# Antibody Fv edits against MoaD

The target is molybdopterin synthase subunit MoaD from Rhodospirillales.

Target sequence: MARVSFTSHLRKVAPTEAVHIAAGNLGNALEPVFARYPKLRGYVVDEQNRLRKHVVIFLNGERLAAADWPSHLVDEDDEIHVLQALSGG

Starting Fv, with heavy (H:) and light (L:) chains each numbered sequentially: VH: EVKLEESGGGLVQPGGSMKLSCATSGFKMKNQAMDWVRQSPEKGLEWVAEIGPKKSGGATYYAESVKGRFTISRDDSKRRVYLQMNTLRAEDTGIYYCTGHFMYFGFLNYWGQGTLVTVSA VL: DVVMTQTPLSLPVSLGNQASISCRSSQSLLHSHNENYFHWYLQKPGQSPKLLIYKVSIPFSGVPDRFSGSGSGTDFTLKISRVEAEDLGVYFCSQELNNRRTFGSGTKLEIK

In silico complex, binder last:
Amino acid sequence: MARVSFTSHLRKVAPTEAVHIAAGNLGNALEPVFARYPKLRGYVVDEQNRLRKHVVIFLNGERLAAADWPSHLVDEDDEIHVLQALSGG
Amino acid sequence: EVKLEESGGGLVQPGGSMKLSCATSGFKMKNQAMDWVRQSPEKGLEWVAEIGPKKSGGATYYAESVKGRFTISRDDSKRRVYLQMNTLRAEDTGIYYCTGHFMYFGFLNYWGQGTLVTVSA
Amino acid sequence: DVVMTQTPLSLPVSLGNQASISCRSSQSLLHSHNENYFHWYLQKPGQSPKLLIYKVSIPFSGVPDRFSGSGSGTDFTLKISRVEAEDLGVYFCSQELNNRRTFGSGTKLEIK
């Protein structure tokens, strides 16, 4: 399983702790999380499933290009961080 | 799950040598900088050494108090980090933790349980 | 090396009350674009340190809302709005300027 963490600025709509996700395409791997946390999807992606401008995804400490996010492959033990609106920290 | 296990600590005389080992599992160690941090009642937490990911050049950094005496190394294929400690002093006594960080975030994410090193005559 | 000075060294507090811990650095930790690489760790009795707050104010995953961090440059504060028994332990601040990490001496939170 890989692990995904969301910033505490999303605490109203996202898991407060890291959650496990399956290996495979990141978009597919996040679908169970979006299903469980229905408002989270709108904070992370737009209606065309593109990352919102203020959202950044890191995979193992490296920023993913926004265009690659849904199809990028996630391996076993990968660590993913989803960040929102970093003004002030 | 994520696991870091330090070993190789024990009692050693001043001037002696010791090599610590850290076995890791449950995360991709090759993508992280790896660190040693020690703890004593007198000085609290002290960062000791860092070794960067091989992909980023594998640069090493040391606290001034151990520079020239300690050598950090890594073997990503075996998922191990090492700390070779030479010319040990009483001030090196403490619990040695294996830990690590992603360069962008900087914080020390996963910590082992530590191995005790005692430098005493 | 950057010296991190924590006050107080010991902090007795009643359950439900606020606690506040100060950390000062001997030089500014402010990088370009207002980022400070400054973090708080909690070490509970018998455990290894664990990340609590990173980059001054961002609570790590699983950290309750009662924890908040603030500050910039040389002065940083950790606040616990309503102390609970599980908050007992030693709090450390840290910085990593110029590839060299240093920690504060620790603040021991004691429940009255």

Every structure and outcome here is a model's prediction, and none is a laboratory measurement.

1. Status of H:Phe102 to Pro: predicted affinity is diminished versus the baseline, which for now is the starting design. In CDR-H3, the phenylalanine ring rests against the target's Asn60, Gly61 and Glu79. With proline, the model cannot place the binder confidently. Proline has a much smaller surface and restricts the backbone, so lost packing or a distorted loop could be responsible. The edit is dropped.

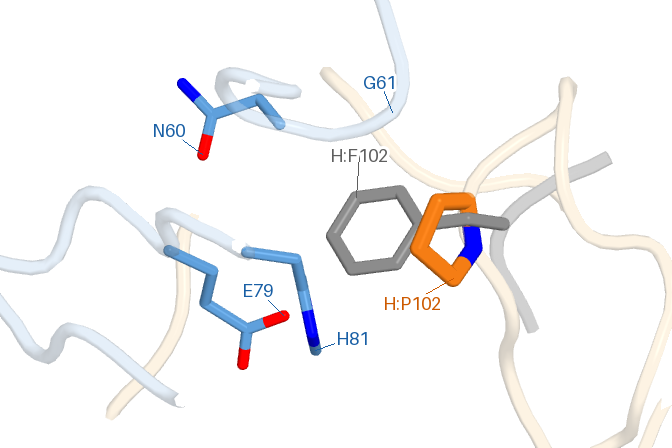
H:Phe102 to Pro beside target Asn60, Gly61, Glu79 and His81, with the old side chain gray, the new one orange and target residues blue. These views use one predicted model apiece and draw its polar contacts as dashes; only those that persist from model to model count as bonds in the text.

2. The next mutant combines H:Phe102 to Leu, L:Pro59 to Leu and L:Arg101 to Leu. What it does to predicted binding, relative to the baseline, is reduce it. Besides replacing the CDR-H3 ring, it alters a CDR-L2 proline that touches target Ser8 and a CDR-L3 arginine with no steady contact. No reliable binding arrangement emerges. Leucine may cover the target around Gly61 less well than a flat ring, but the edits cannot be judged separately. None is kept.

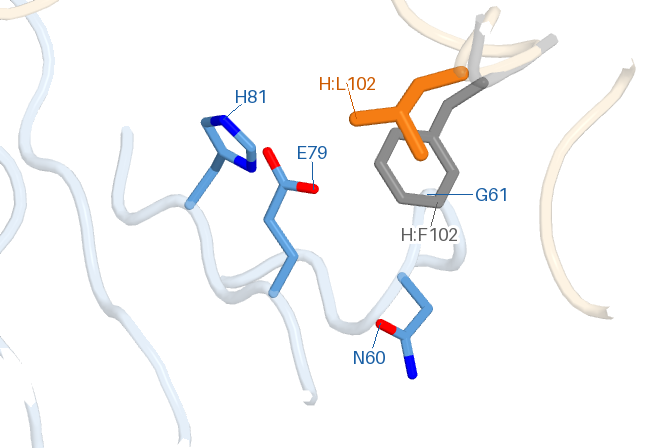
H:Phe102 to Leu, with target Asn60, Gly61, Glu79 and His81.

3. Predicted affinity following H:Gly26 to Pro, with the baseline as reference, decreases. This CDR-H1 glycine hydrogen-bonds to target Arg3 through its backbone, whereas the mutant's position on the target is uncertain. Glycine can adopt backbone angles that other residues find costly, and the loop may rely on that freedom. Glycine stays.

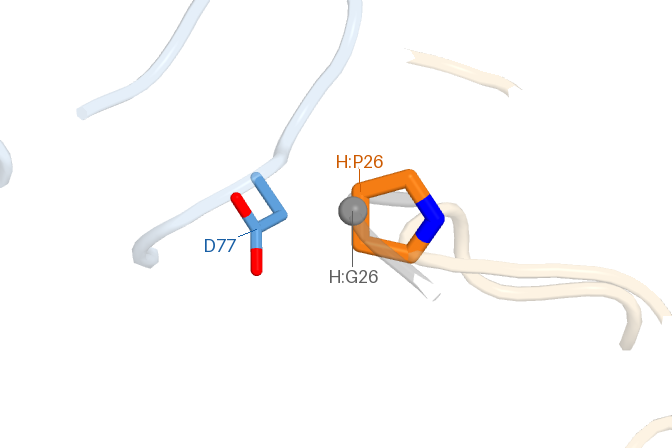
H:Gly26 to Pro, with target Asp77.

4. Looking at H:Lys28 to Arg together with L:Ser61 to Leu, the predicted call is reduced binding. H:Lys28, in CDR-H1, forms salt bridges with target Asp75 and Asp78. L:Ser61, in CDR-L2, lies against target Glu17 and hydrogen-bonds to the backbone of Thr16 and Ala18. The mutant gives no dependable structure of the complex. Arginine preserves the positive charge, while leucine removes a hydroxyl and adds bulk, so the light-chain edit is the likelier cause on chemical grounds alone. Both are discarded.

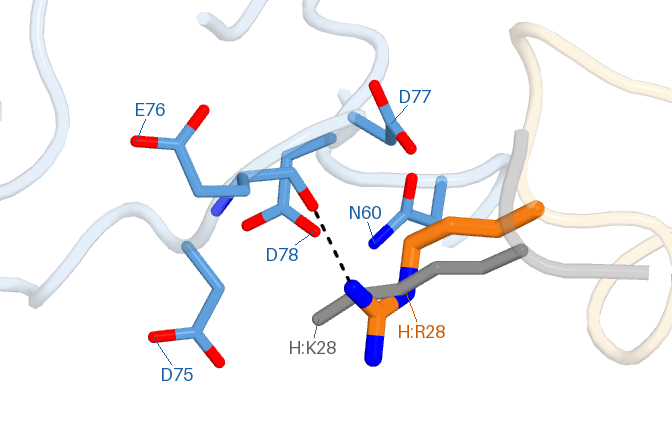
H:Lys28 to Arg, with target Asn60, Asp75, Asp77 and Asp78.

5. Status of H:Asn31 to His: predicted affinity is improved over the baseline. This CDR-H1 position touches target Asn60 both before and after the edit. Histidine is a reasonable neighbor for an amide, since it offers a flat face and polar nitrogens, but the unchanged contact does not explain the gain. The mutant becomes the baseline.

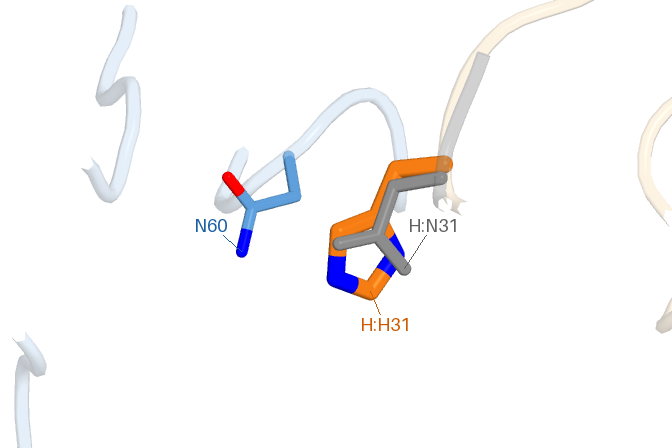
H:Asn31 to His, with target Asn60.

6. This mutant carries H:Phe27 to Leu, H:Tyr110 to Phe and L:Ser61 to Leu. Its predicted effect on binding, relative to the baseline, is a large reduction. H:Phe27, in CDR-H1, only grazes target Arg3, Asp77 and Glu79. H:Tyr110, in CDR-H3, leans on Glu79 and hydrogen-bonds to it, and L:Ser61 touches Glu17 and bonds to the Ala18 backbone. The model finds no convincing placement for the mutant. Removing the hydroxyls from the tyrosine and serine plausibly costs polar anchoring on both chains, though no single edit can be blamed. The baseline stands.

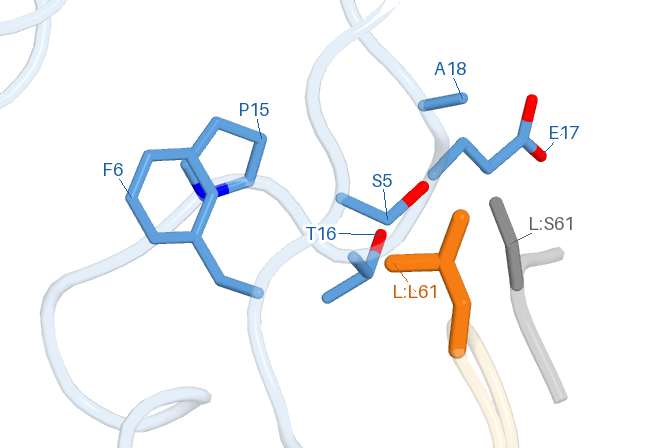
L:Ser61 to Leu, with target Ser5, Thr16, Glu17 and Ala18.

7. Following H:Phe27 to Ile and L:Pro59 to Glu, predicted affinity is maintained at about the baseline level. Isoleucine brushes the same target residues as the phenylalanine. L:Pro59 only skims target Arg11 in this baseline, and glutamate turns that contact into a salt bridge. H:His31 also gains a hydrogen bond to target Asn60. These additions bring no net benefit, perhaps because exposed polar groups give up favorable interactions with water in order to pair. Neither edit is carried forward.

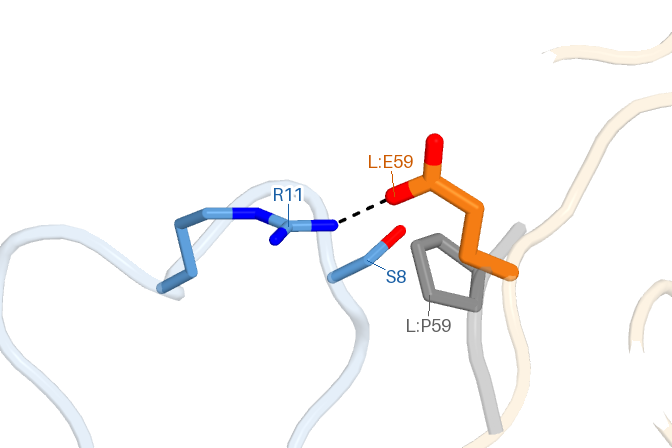
L:Pro59 to Glu, with target Ser8 and Arg11.

8. Looking at H:Tyr104 to Phe, the predicted call is essentially no change in binding. Either ring at this CDR-H3 position sits against target Phe58. The tyrosine hydroxyl therefore appears to contribute little. The baseline keeps its tyrosine.

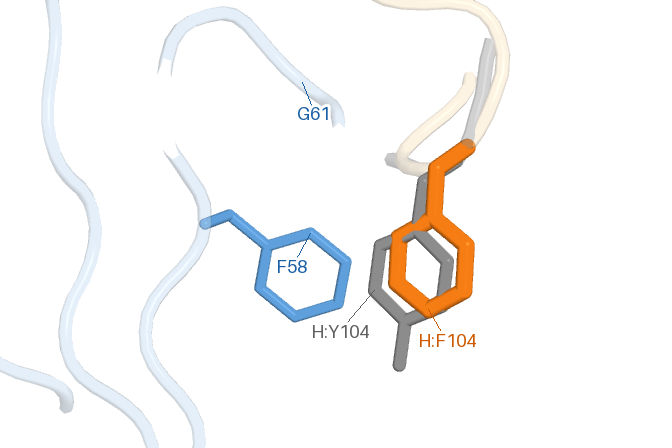
H:Tyr104 to Phe, with target Phe58 and Gly61.

9. Status of H:Tyr104 to Lys: predicted affinity is diminished versus the baseline. The ring that meets target Phe58 gives way to a flexible, positively charged chain, and the complex is no longer modelled with confidence. A charge may be poorly accommodated beside that hydrophobic residue. The edit is not kept.

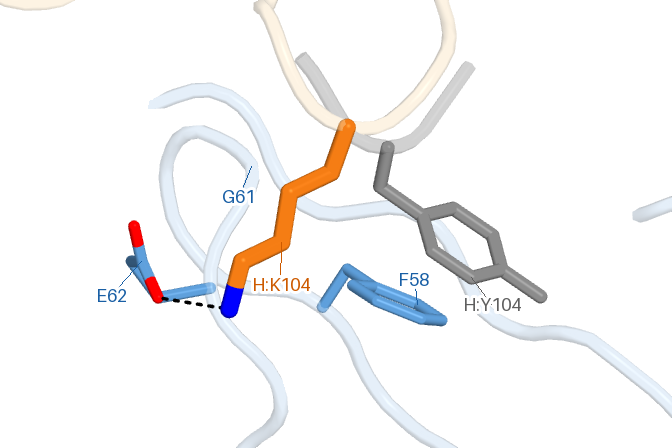
H:Tyr104 to Lys, with target Phe58, Gly61 and Glu62.

10. What H:Tyr104 to Asn does to predicted binding, relative to the baseline, is essentially nothing. Asparagine gives up the contact with target Phe58 and hydrogen-bonds to the backbone of Gly61, while H:His31 picks up a bond to Asn60. The polar contacts may compensate for the lost packing. An aromatic ring is evidently optional here, so its loss alone is unlikely to explain the lysine result. The baseline is unchanged.

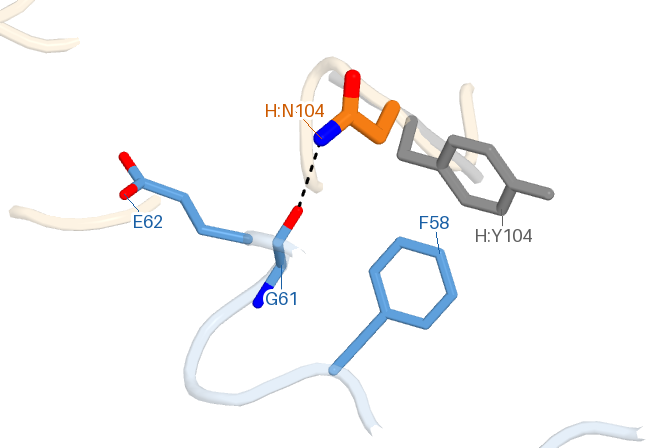
H:Tyr104 to Asn, with target Phe58, Gly61 and Glu62.

11. Predicted affinity following H:Gly26 to Phe falls far below the baseline. The glycine's backbone bond to target Arg3 has no trustworthy counterpart, because the mutant's placement is unresolved. Phenylalanine differs greatly from proline, yet both fare poorly, which suggests that this position favors glycine's small size or flexibility. The edit is dropped.

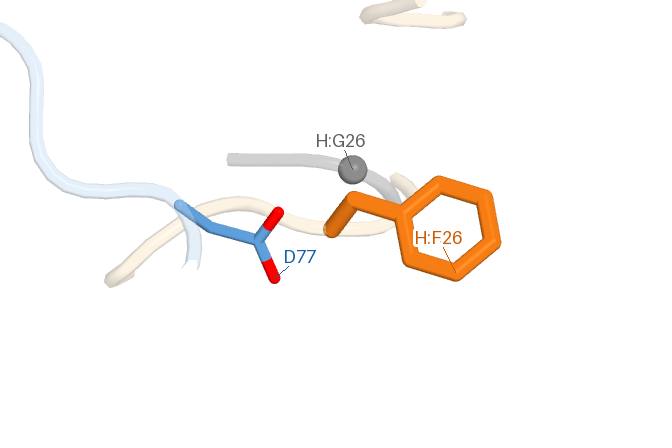
H:Gly26 to Phe, with target Asp77.

12. Looking at H:Ser56 to His, L:Ile58 to Glu and L:Pro59 to Leu together, the predicted call is enhanced binding. In CDR-H2, position 56 goes from no steady contact to a light touch on target Glu62. The larger changes are in CDR-L2. Where isoleucine only grazes target Ser8, L:Glu58 lies against Thr7 and hydrogen-bonds to Thr7, His9 and the Ser8 backbone. L:Leu59 nestles against Ser8 and Arg11 and bonds to Ser8 through its own backbone.

A carboxylate suits this loop's hydrogen-bond donors, and replacing proline frees a backbone NH. The light-chain pair thus offers a plausible explanation, although no edit is isolated. L:Leu59 also appears in mutant 2, so its value may depend on the accompanying edits. All three enter the baseline.

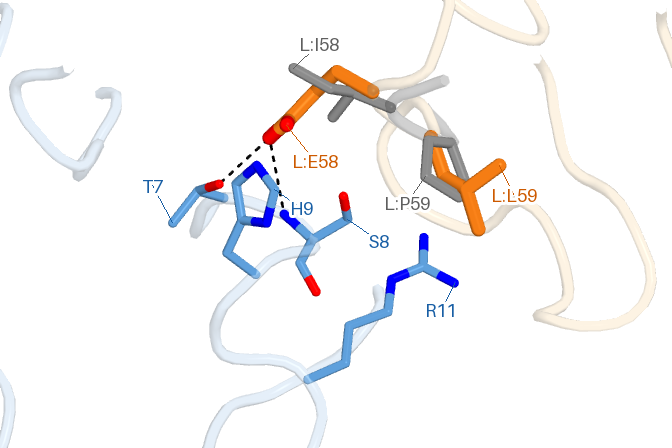
L:Ile58 to Glu and L:Pro59 to Leu, with target Thr7, Ser8, His9 and Arg11.

13. Status of H:Gly26 to Pro with H:Tyr104 to Lys: predicted affinity is greatly diminished versus the baseline. Proline loses the backbone bond to target Arg3 and makes no steady contact. H:Lys104 leaves target Phe58 for a salt bridge with Glu62, but the baseline's bridge from H:Lys55 to Glu62 disappears, so the lysines may be competing for one partner. L:Glu58 also loses its bond to target His9, and a bond gained between H:Tyr110 and Arg3 does not make up the deficit. Each edit is also unfavorable alone on an earlier baseline, and neither is kept.

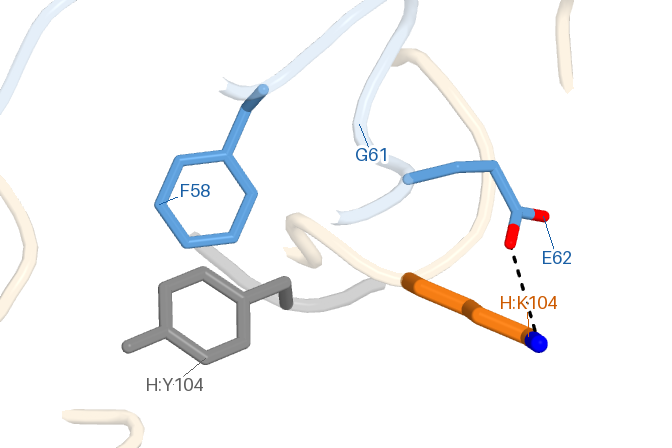
H:Tyr104 to Lys, with target Phe58, Gly61 and Glu62.

14. This mutant joins H:Gly26 to Arg, H:Lys28 to Arg and H:Phe105 to His. What it does to predicted binding, relative to the baseline, is reduce it sharply. H:Arg26 retains the backbone bond to target Arg3, and H:Arg28 retains the salt bridges with Asp75 and Asp78. The clearest loss is in CDR-H3, where H:Phe105 fits against the target's strand residues Phe58, His81 and Leu83, which histidine hardly reaches. A smaller, more polar ring probably suits this largely hydrophobic patch poorly. Replacing the glycine may also carry a cost that the contacts do not show. All three edits are discarded.

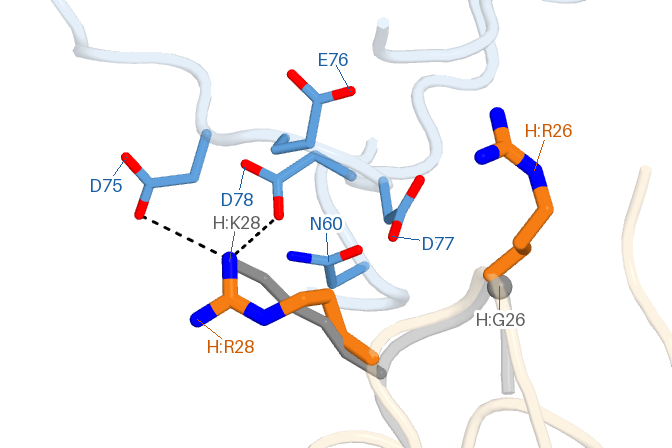
H:Lys28 to Arg and H:Gly26 to Arg, with target Asp75, Glu76, Asp77 and Asp78.

15. Predicted affinity following H:His31 to Ser, with the baseline as reference, is about the same. Serine still touches target Asn60, although L:Glu58 loses its bond to His9 elsewhere. Since such a small residue serves comparably, the earlier gain from histidine is hard to attribute to its ring. Histidine remains in the baseline.

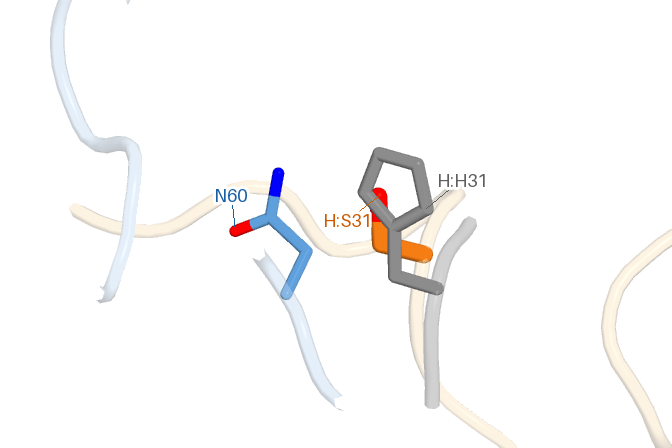
H:His31 to Ser, with target Asn60.

16. Looking at H:Gln32 to Tyr with L:Phe60 to Asp, the predicted call is enhanced binding. The CDR-H1 glutamine makes only marginal contact with target Glu79, whereas tyrosine lies against it and hydrogen-bonds to it. In CDR-L2, position 60 keeps its backbone bond to target Arg11. Aspartate may suit that positive neighborhood, but it forms no salt bridge. Next door, L:Ser61 trades its bond to the Ala18 backbone for one to target Ser5 and settles against Ala18. The tyrosine contact is the most direct explanation, though either edit could contribute. Both are carried forward.

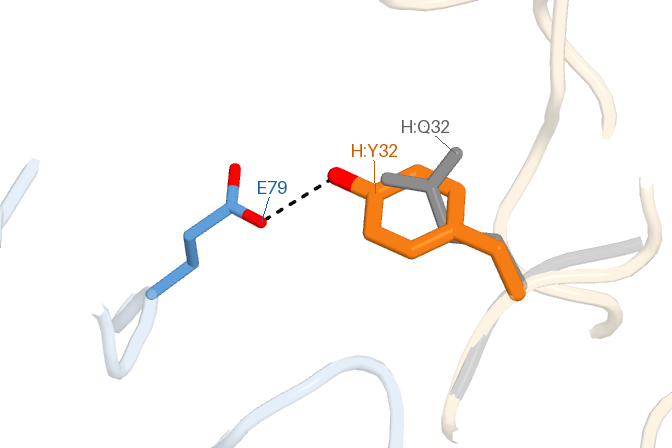
H:Gln32 to Tyr, with target Glu79.

17. Status of H:Lys54 to Glu: predicted affinity is roughly retained from the baseline. Neither side chain at this CDR-H2 position makes a steady contact with the target, which is consistent with a charge reversal having so little effect. The edit is not adopted.

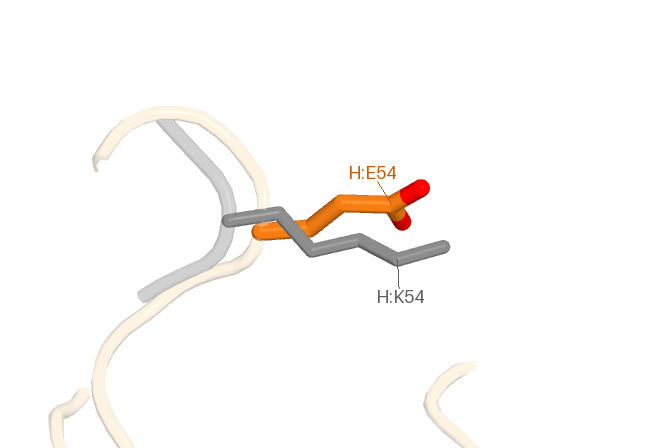
H:Lys54 to Glu, with no target residue close enough to be drawn.

The best design is mutant 16. It carries H:Asn31 to His, H:Gln32 to Tyr, H:Ser56 to His, L:Ile58 to Glu, L:Pro59 to Leu and L:Phe60 to Asp. Its predicted binding is far better than that of the starting design, although the modelled interface is only moderately confident.

Final sequence: VH: EVKLEESGGGLVQPGGSMKLSCATSGFKMKHYAMDWVRQSPEKGLEWVAEIGPKKHGGATYYAESVKGRFTISRDDSKRRVYLQMNTLRAEDTGIYYCTGHFMYFGFLNYWGQGTLVTVSA VL: DVVMTQTPLSLPVSLGNQASISCRSSQSLLHSHNENYFHWYLQKPGQSPKLLIYKVSELDSGVPDRFSGSGSGTDFTLKISRVEAEDLGVYFCSQELNNRRTFGSGTKLEIK

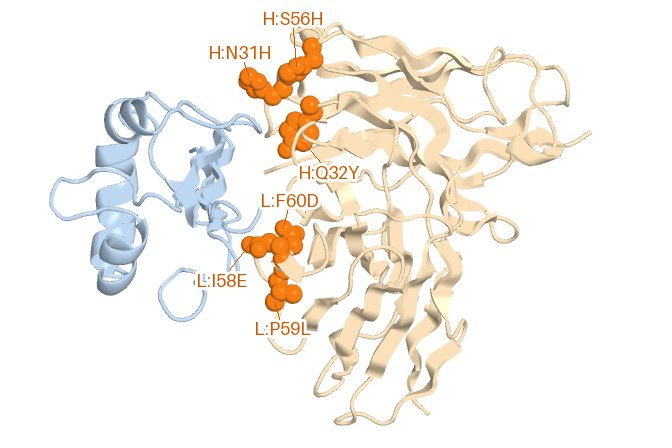
The whole final complex, with the target pale blue, the binder pale orange and side chains that differ from the start as orange spheres.

On the heavy chain, the predictions favor aromatic side chains against the target's strands and adjoining loop. H:Phe102 covers Asn60, Gly61 and Glu79, and H:Phe105 covers Phe58, His81 and Leu83. H:Tyr32 and H:Tyr110 both supply a ring and a hydrogen bond to Glu79. Positive side chains match the acidic loops, with H:Lys28 meeting Asp75 and Asp78 and H:Lys55 meeting Glu62. Glycine is favored at H:26, whose backbone reaches Arg3.

On the light chain, the predictions favor close, mostly polar contact from CDR-L2 and the framework after it. L:Glu58 accepts hydrogen bonds from the target's Thr7 to His9 stretch, L:Leu59 fits against Ser8 and Arg11, and the small L:Ser61 bonds to Ser5. Target Arg11 is held by the backbones of L:Asp60 and L:Val63 and by a salt bridge from L:Asp65, while L:Gly62 pairs with the Thr16 backbone. Several of these preferences rest on modelled contacts and combined edits, so their individual weights are uncertain.

The predictions leave room for histidine or serine at H:31, for tyrosine, phenylalanine or asparagine at H:104, and for either charge at H:54. They argue against replacing H:Gly26, putting proline at H:102 or putting lysine at H:104. Less directly, they disfavor leucine at H:102 or L:61, histidine at H:105 and phenylalanine at H:110. An added salt bridge does not by itself ensure better predicted binding, especially when its target partner is already paired.